The starting design is an 88-residue helical minibinder directed at a DUF5753 domain-containing protein from Actinomycetes. Nothing here was tested experimentally: the structures and all effects on binding are computed.

Target sequence: MRLRFLGSTSEAGACPSLYATDRGTIVVQGLELADAEARGDLLHVLDGETAVEVPRELLTEIARRVLTDQLIDHD

Starting binder: SNREILLLLMQALNLAENGDYEEALSITEEAASKNPEAEEAVKDDISELKDVIKEAKEEGDTEALEAAGVALVVIILLIIAQVLKNNQ

The predicted pose of the binder on its target:
Amino acid sequence: MRLRFLGSTSEAGACPSLYATDRGTIVVQGLELADAEARGDLLHVLDGETAVEVPRELLTEIARRVLTDQLIDHD
Amino acid sequence: SNREILLLLMQALNLAENGDYEEALSITEEAASKNPEAEEAVKDDISELKDVIKEAKEEGDTEALEAAGVALVVIILLIIAQVLKNNQ
């Protein structure tokens, strides 16, 4: 599987990022969730699964940047 | 065409950011319908999210509506990923 970098939002101590895959899926890079109370709230965690914490705006900001860039590049 | 999909997704993203989740989802569904792989990837998620949004609005559940907005942006990103996979 190969990753295509879509973008990131720089935060202190983290570089949360989104990637598109060559399978048509999304990879989220972020700080692994370490808080025990928060981990206790997770639902349906299967073997080999984990959770990461990302800023709320990561999804919307990167979606907008990619859409804008793709529309400009098609001109 | 991919350009049509991207324009619809930008419109859907703007609607979602304004809190117009039902209209945003309708536009997202239209965008997905123009790429068979994207449609197959997200059609069940779109259908489920329509029900979630309807129920959340009927109950006045603003936290559920905000969560639905995040889910909608995830669906938009999944369609973008399909478009980028096939982009030449």

The binder meets the target with its first and fourth helices. Helix 1 lays L6, L7, L9, M10 and L13 along the target helix that carries A63, L67 and L71. At the edges, the binder's N14 and E17 engage the target's R64, and its R3 pairs with the target's D75. Helix 4 sets L77 where the target's helix meets its strands, and continues toward the target's loop at D22 and R23. Each step mutates the current lead, initially this design, and all mutated positions belong to the binder.

Step 1 changes L to I at position 9 and L to F at position 78. L9 rests against the target's L67, while L78 grazes its G24 and I26. The calculation disfavors the pair, and no reliable complex emerges. Isoleucine branches close to the backbone and phenylalanine is bulkier than leucine, so either could disturb the fit.

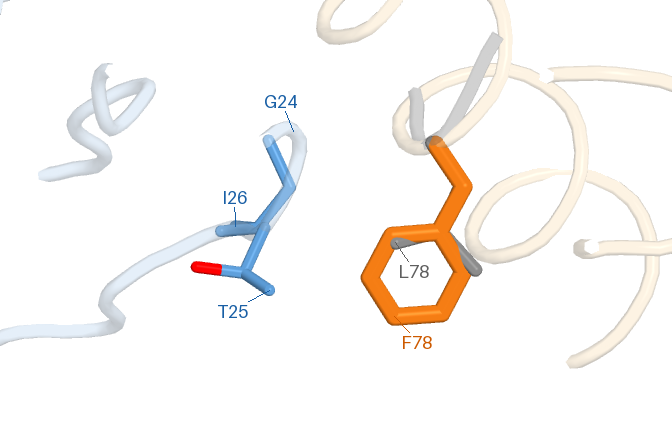
L to F at position 78 near the target's G24, T25 and I26, with the old side chain gray, the new one orange and the target's residues blue. Each close-up shows one of several predicted models, with close polar atoms joined by dashes; the description keeps to bonds found in a majority of the models.

Step 2 makes L to R at position 7, which leans on the target's L71, and V to T at position 42, which has no lasting target contact. The ranking is essentially unchanged, and neither is kept. R7 only brushes L71 and T42 stays off the interface, suggesting that the leucine's contact is dispensable.

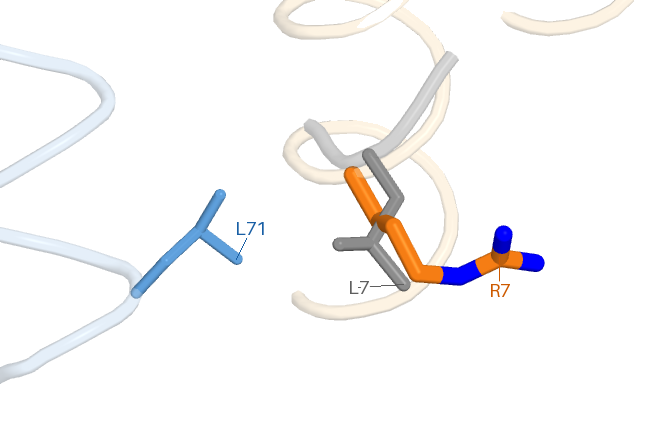
L to R at position 7, beside the target's L71.

Step 3 tries R to A at position 3 and E to D at position 17. The old residues form salt bridges with the target's D75 and R64, respectively. By the model, this variant is less likely to bind, and its placement is uncertain. Alanine removes a charge and aspartate shortens the reach of another, so both bridges may suffer.

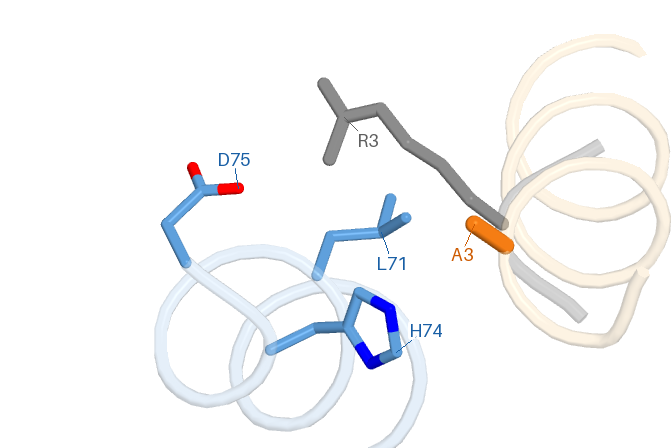
R to A at position 3, with the target's L71, H74 and D75.

Step 4 introduces V to T at position 73 and L to I at position 77. V73 lies against the target's L59 and T60, and L77 nestles among its L18, I26, L59 and A63. The design ranks lower, with no dependable binding geometry. Threonine adds a hydroxyl to a largely nonpolar contact, and isoleucine may fill the pocket less well than leucine.

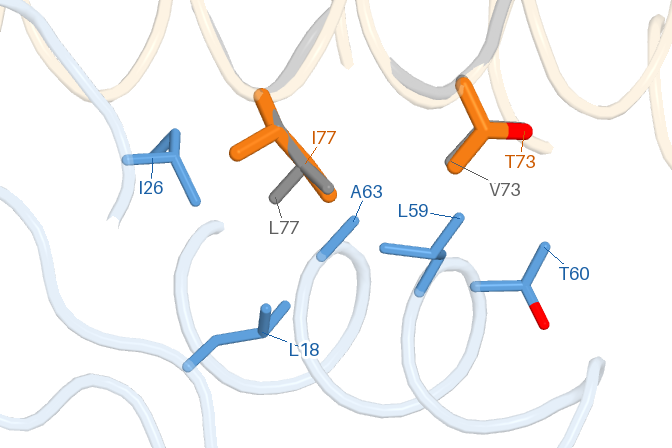
L to I at position 77 and V to T at position 73, with the target's L18, I26, L59, T60 and A63.

Step 5 combines M to I at position 10, which covers the target's L67 and T68, with L to Q at position 77, in the hydrophobic pocket. Binding is predicted to be weaker, and the model cannot settle on an arrangement. Burying a polar amide is a plausible cost, though losing the flexible methionine could also matter.

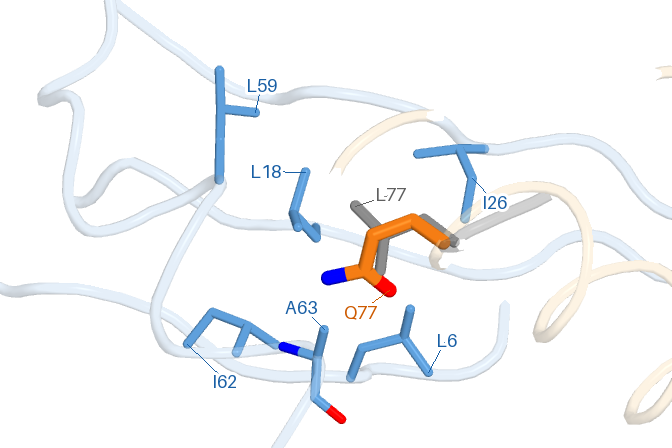
L to Q at position 77, among the target's L6, L18, I26, L59, I62 and A63.

Step 6 pairs L to V at position 77, in the same pocket, with N to Q at position 87, a loop residue that skims the target's Q70. The variant is disfavored and again lacks a trustworthy pose. Valine is the likelier cause, since it shortens a buried side chain while the other mutation is mild and peripheral.

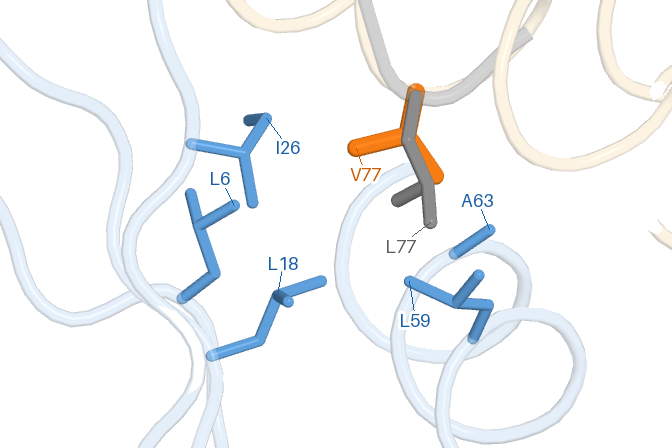
L to V at position 77, among the target's L6, L18, I26, L59 and A63.

Step 7 changes E to Q at position 17, the partner of the target's R64, and N to I at position 87, at the fringe of its Q70. The modelled interface is about as good as before, and the lead stands. Q17 hydrogen-bonds to R64 and touches the target's T60, while I87 only grazes the target's R4 and Q70. A neutral partner of glutamate's length apparently serves R64 adequately.

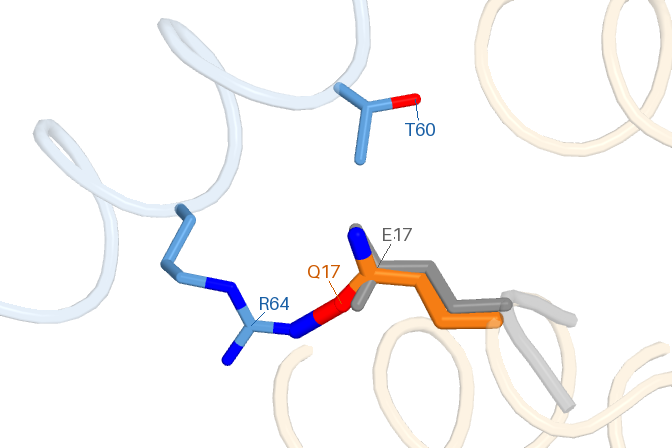
E to Q at position 17, with the target's T60 and R64.

Step 8 returns to L to R at position 7, next to the target's L71, adding K to V at position 57, off the interface. The calculation shows no real preference, so neither is adopted. Here R7 lies against L71 and forms a salt bridge with the target's D75, while V57 finds no partner. An exposed ion pair may gain little because water already solvates both charges.

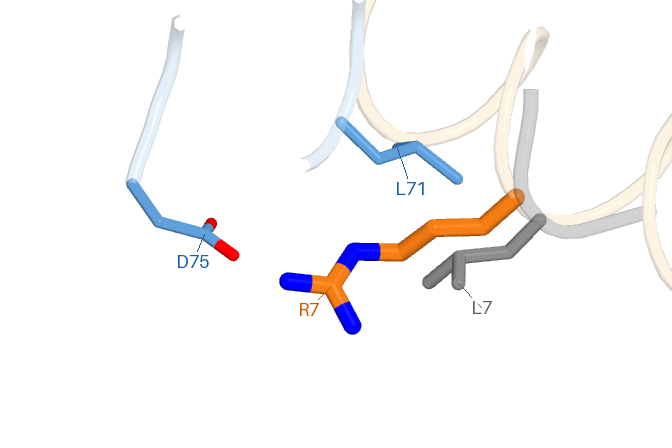
L to R at position 7, with the target's L71 and D75.

Step 9 makes L to Y at position 6 and L to R at position 7. L6 touches the target's L67, Q70 and L71, and L7 touches that same L71. This design ranks higher and becomes the current lead. Y6 keeps the same neighbors, R7 meets L71 only lightly, and the binder's L84 loses the target's Q70. Since R7 brought no gain in steps 2 and 8, tyrosine is the probable source, perhaps because its ring covers more of the target helix.

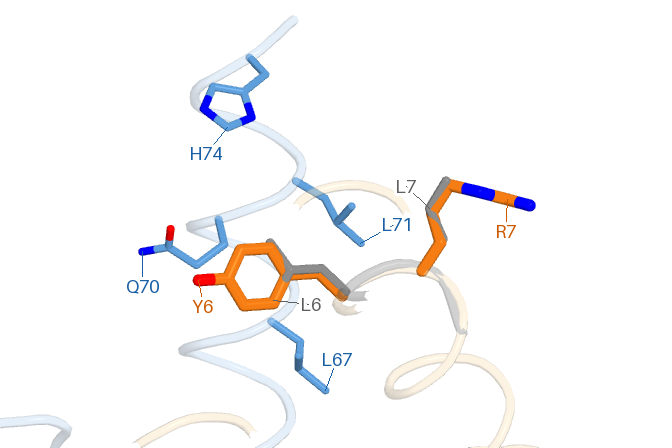
L to Y at position 6 and L to R at position 7, with the target's L67, Q70, L71 and H74.

Step 10 introduces A to G at position 24, in helix 2, and G to E at position 69, in helix 4. Neither old residue has a steady target contact. The modelled interface improves, and both are carried forward. The binder's G24 stays off the interface, but E69 forms a salt bridge with the target's R56. That bridge and the removal of a glycine from helix 4 may both help, although the two mutations are not tested apart.

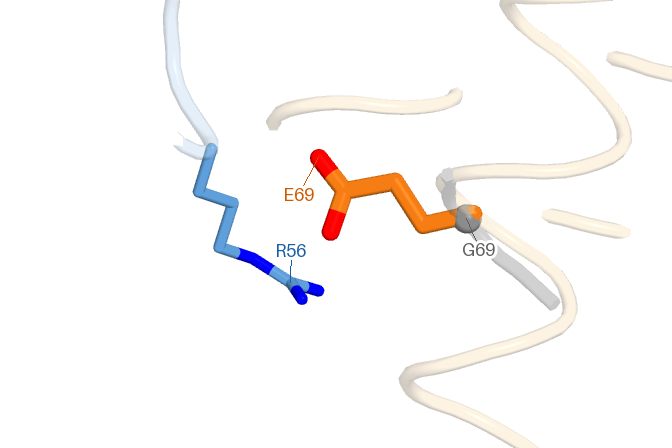
G to E at position 69, with the target's R56.

Step 11 tries R to Y at position 3 and I to V at position 80. In the current lead, R3 touches the target's L71, hydrogen-bonds to its backbone and pairs with the target's D75, while I80 contacts the target's L67. Predicted binding hardly moves, and the lead is retained. Y3 lies against the target's L71 and H74, V80 just reaches its V66 and L67, and the binder's M10 loses the target's R64. The ring's contacts may compensate for the lost polar bonds.

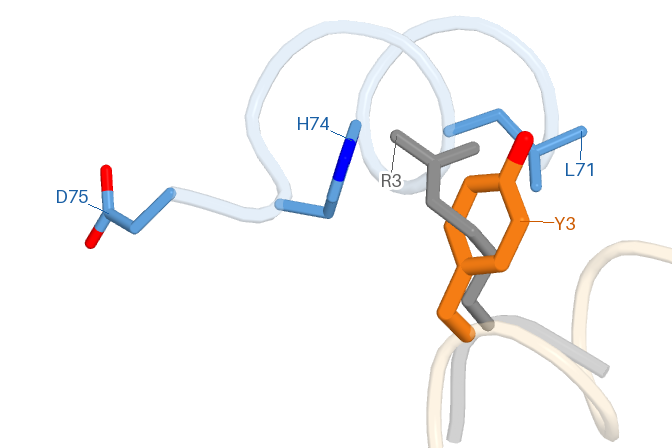
R to Y at position 3, with the target's L71, H74 and D75.

Step 12 changes Y to L at position 6, beside the target's L67, Q70 and L71, and L to I at position 77, in the pocket. The design ranks far lower. The restored leucine keeps the tyrosine's neighbors, and the binder's L84 regains the target's Q70. However, I77 misses the target's L18, and the binder's A81 and Q82 lose the target's G24. Poorer seating of helix 4 probably adds to the cost of giving up the ring.

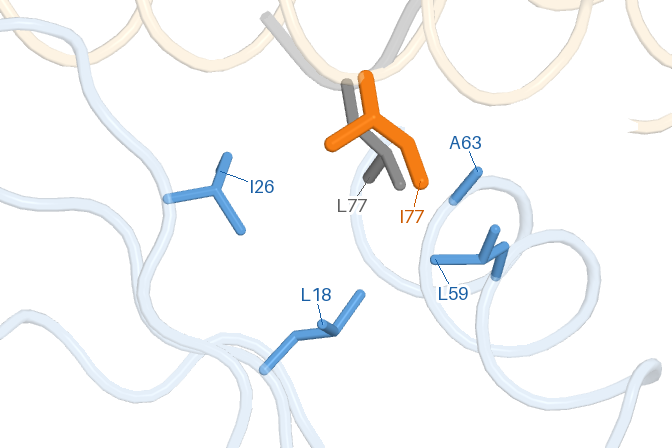
L to I at position 77, with the target's L18, I26, L59 and A63.

Step 13 combines M to W at position 10 with E to Q at position 17. M10 currently touches the target's R64, L67 and T68, and E17 contacts its T60 and pairs with R64. The ranking stays about level, and neither is retained. W10 trades L67 for the target's L71, which the binder's R3 stops leaning on, and Q17 hydrogen-bonds to R64. The larger ring seems to redistribute contact without improving it.

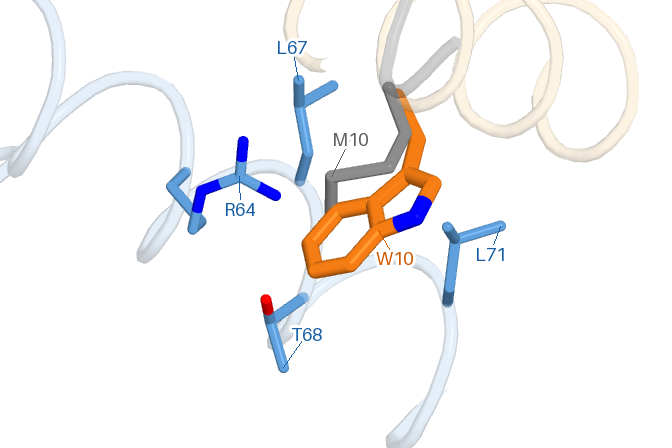
M to W at position 10, with the target's R64, L67, T68 and L71.

Step 14 makes V to I at position 73, against the target's L59, and L to A at position 84, against its R4. The modelled interface deteriorates sharply. I73 still meets L59, but A84 scarcely reaches R4. The binder's A81 loses the target's G24 and I26, and its Q82 no longer rests against that glycine. Extra bulk at 73 could lift the helix, or the loss of leucine could loosen its end.

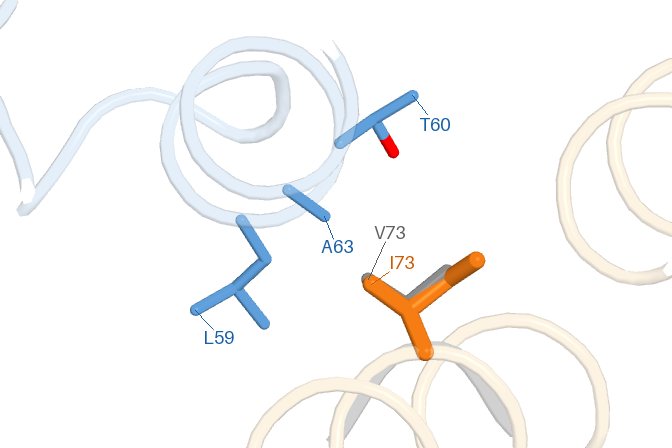
V to I at position 73, with the target's L59, T60 and A63.

Step 15 introduces L to R at position 77, in the pocket, and L to E at position 84, beside the target's R4. By the model, binding is far less likely, and no credible complex is found. Burying arginine among hydrophobic side chains probably costs more than any pairing of glutamate with R4 could repay.

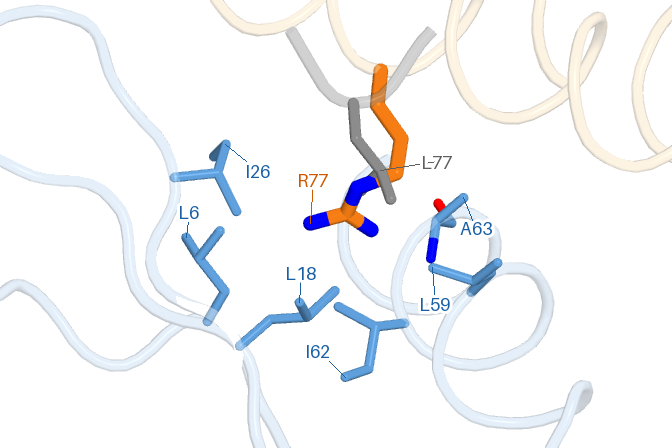
L to R at position 77, among the target's L6, L18, I26, L59, I62 and A63.

Step 16 changes E to Q at position 29 and D to S at position 45, in helices 2 and 3, both without steady target contacts. The calculation favors this variant, which becomes the current lead. Neither new residue engages the target, and the binder's M10 loses the target's R64, so contacts do not explain the gain. Removing negative charge from an acidic binder might contribute.

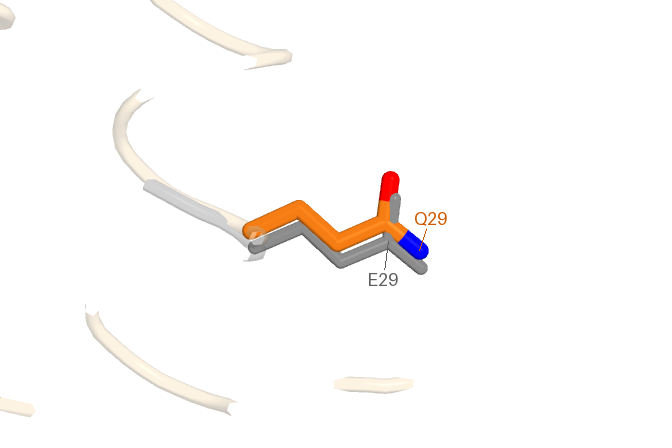
E to Q at position 29, with no target residue close enough to be drawn.

Step 17 tries S to A at position 47, in helix 3, and L to I at position 72, in helix 4, neither of which consistently touches the target. The design is predicted to bind more tightly, and both mutations are kept. They remain off the interface, while the binder's L13 loses the target's A63. Contacts again give no explanation, though alanine's preference for helices may steady the fold.

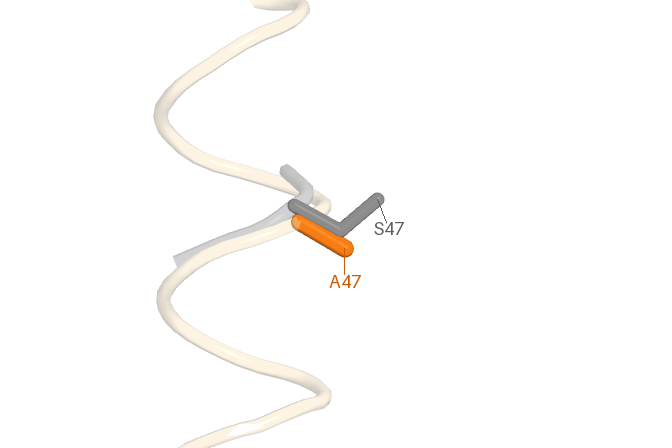
S to A at position 47, with no target residue close enough to be drawn.

Step 18 pairs L to Q at position 78 with Q to R at position 82. L78 skims the target's G24 and I26, while Q82 rests against that glycine and hydrogen-bonds to its backbone. The calculation finds little difference, and the lead is unchanged. R82 preserves both interactions and Q78 grazes the glycine, although the binder's L77 loses the target's I26 and its K85 loses the target's D22. A backbone partner can evidently accept either long polar side chain.

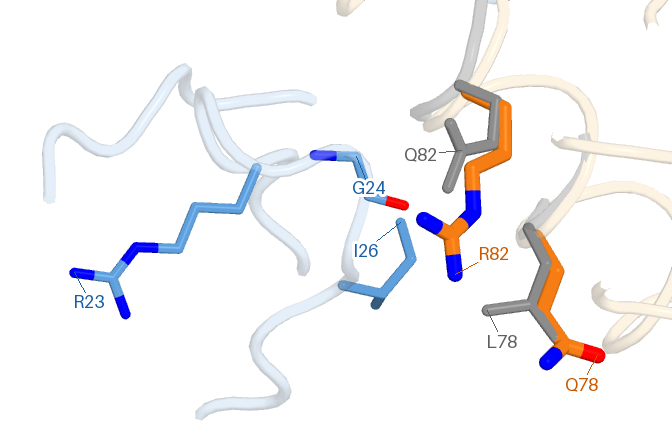
Q to R at position 82 and L to Q at position 78, with the target's R23, G24 and I26.

The best design overall comes from step 17. Its mutations leave Y6, R7, G24, Q29, S45, A47, E69 and I72 in the binder. It ranks far higher than the start, and its interface is predicted with confidence.

Final binder: SNREIYRLLMQALNLAENGDYEEGLSITQEAASKNPEAEEAVKDSIAELKDVIKEAKEEGDTEALEAAEVAIVVIILLIIAQVLKNNQ

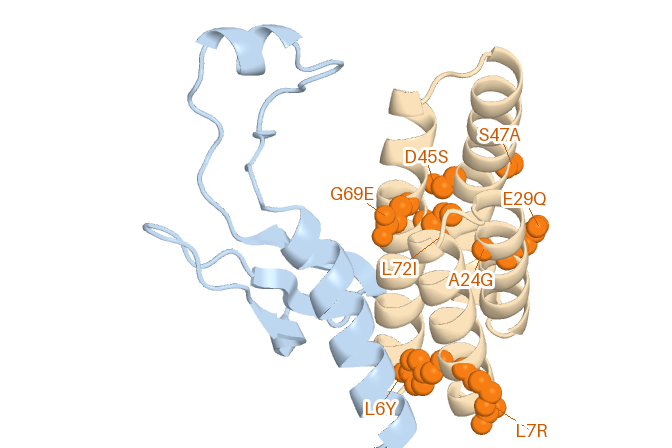
The final complex, with the target pale blue, the binder pale orange and the side chains that differ from the start as orange spheres.

Against this target, the predictions favor a hydrophobic center with polar edges. On helix 4, they favor leucine at position 77 for the pocket formed by the target's L18, I26, L59 and A63. Every variant with a beta-branched, polar or charged replacement there fares worse, although each carries a second mutation. V73 and L84 are also best retained, with the same caveat. The binder's small A81 sits against the target's G24, T25 and I26, and glutamine or arginine at 82 can bond to that glycine's backbone.

On helix 1, the model favors tyrosine at position 6, over the target's L67, Q70 and L71, supported by nonpolar side chains at 9, 10 and 13. At the edges, it favors glutamate at 69 for the target's R56, and N14 with glutamate or glutamine at 17 for the target's R64. Positions 7 and 87 appear tolerant, and position 3 accepts arginine or tyrosine. The changes to avoid, by these predictions, are shortening positions 3 and 17 together, combining isoleucine at 9 with phenylalanine at 78, and above all reshaping or adding polarity to the hydrophobic face of helix 4.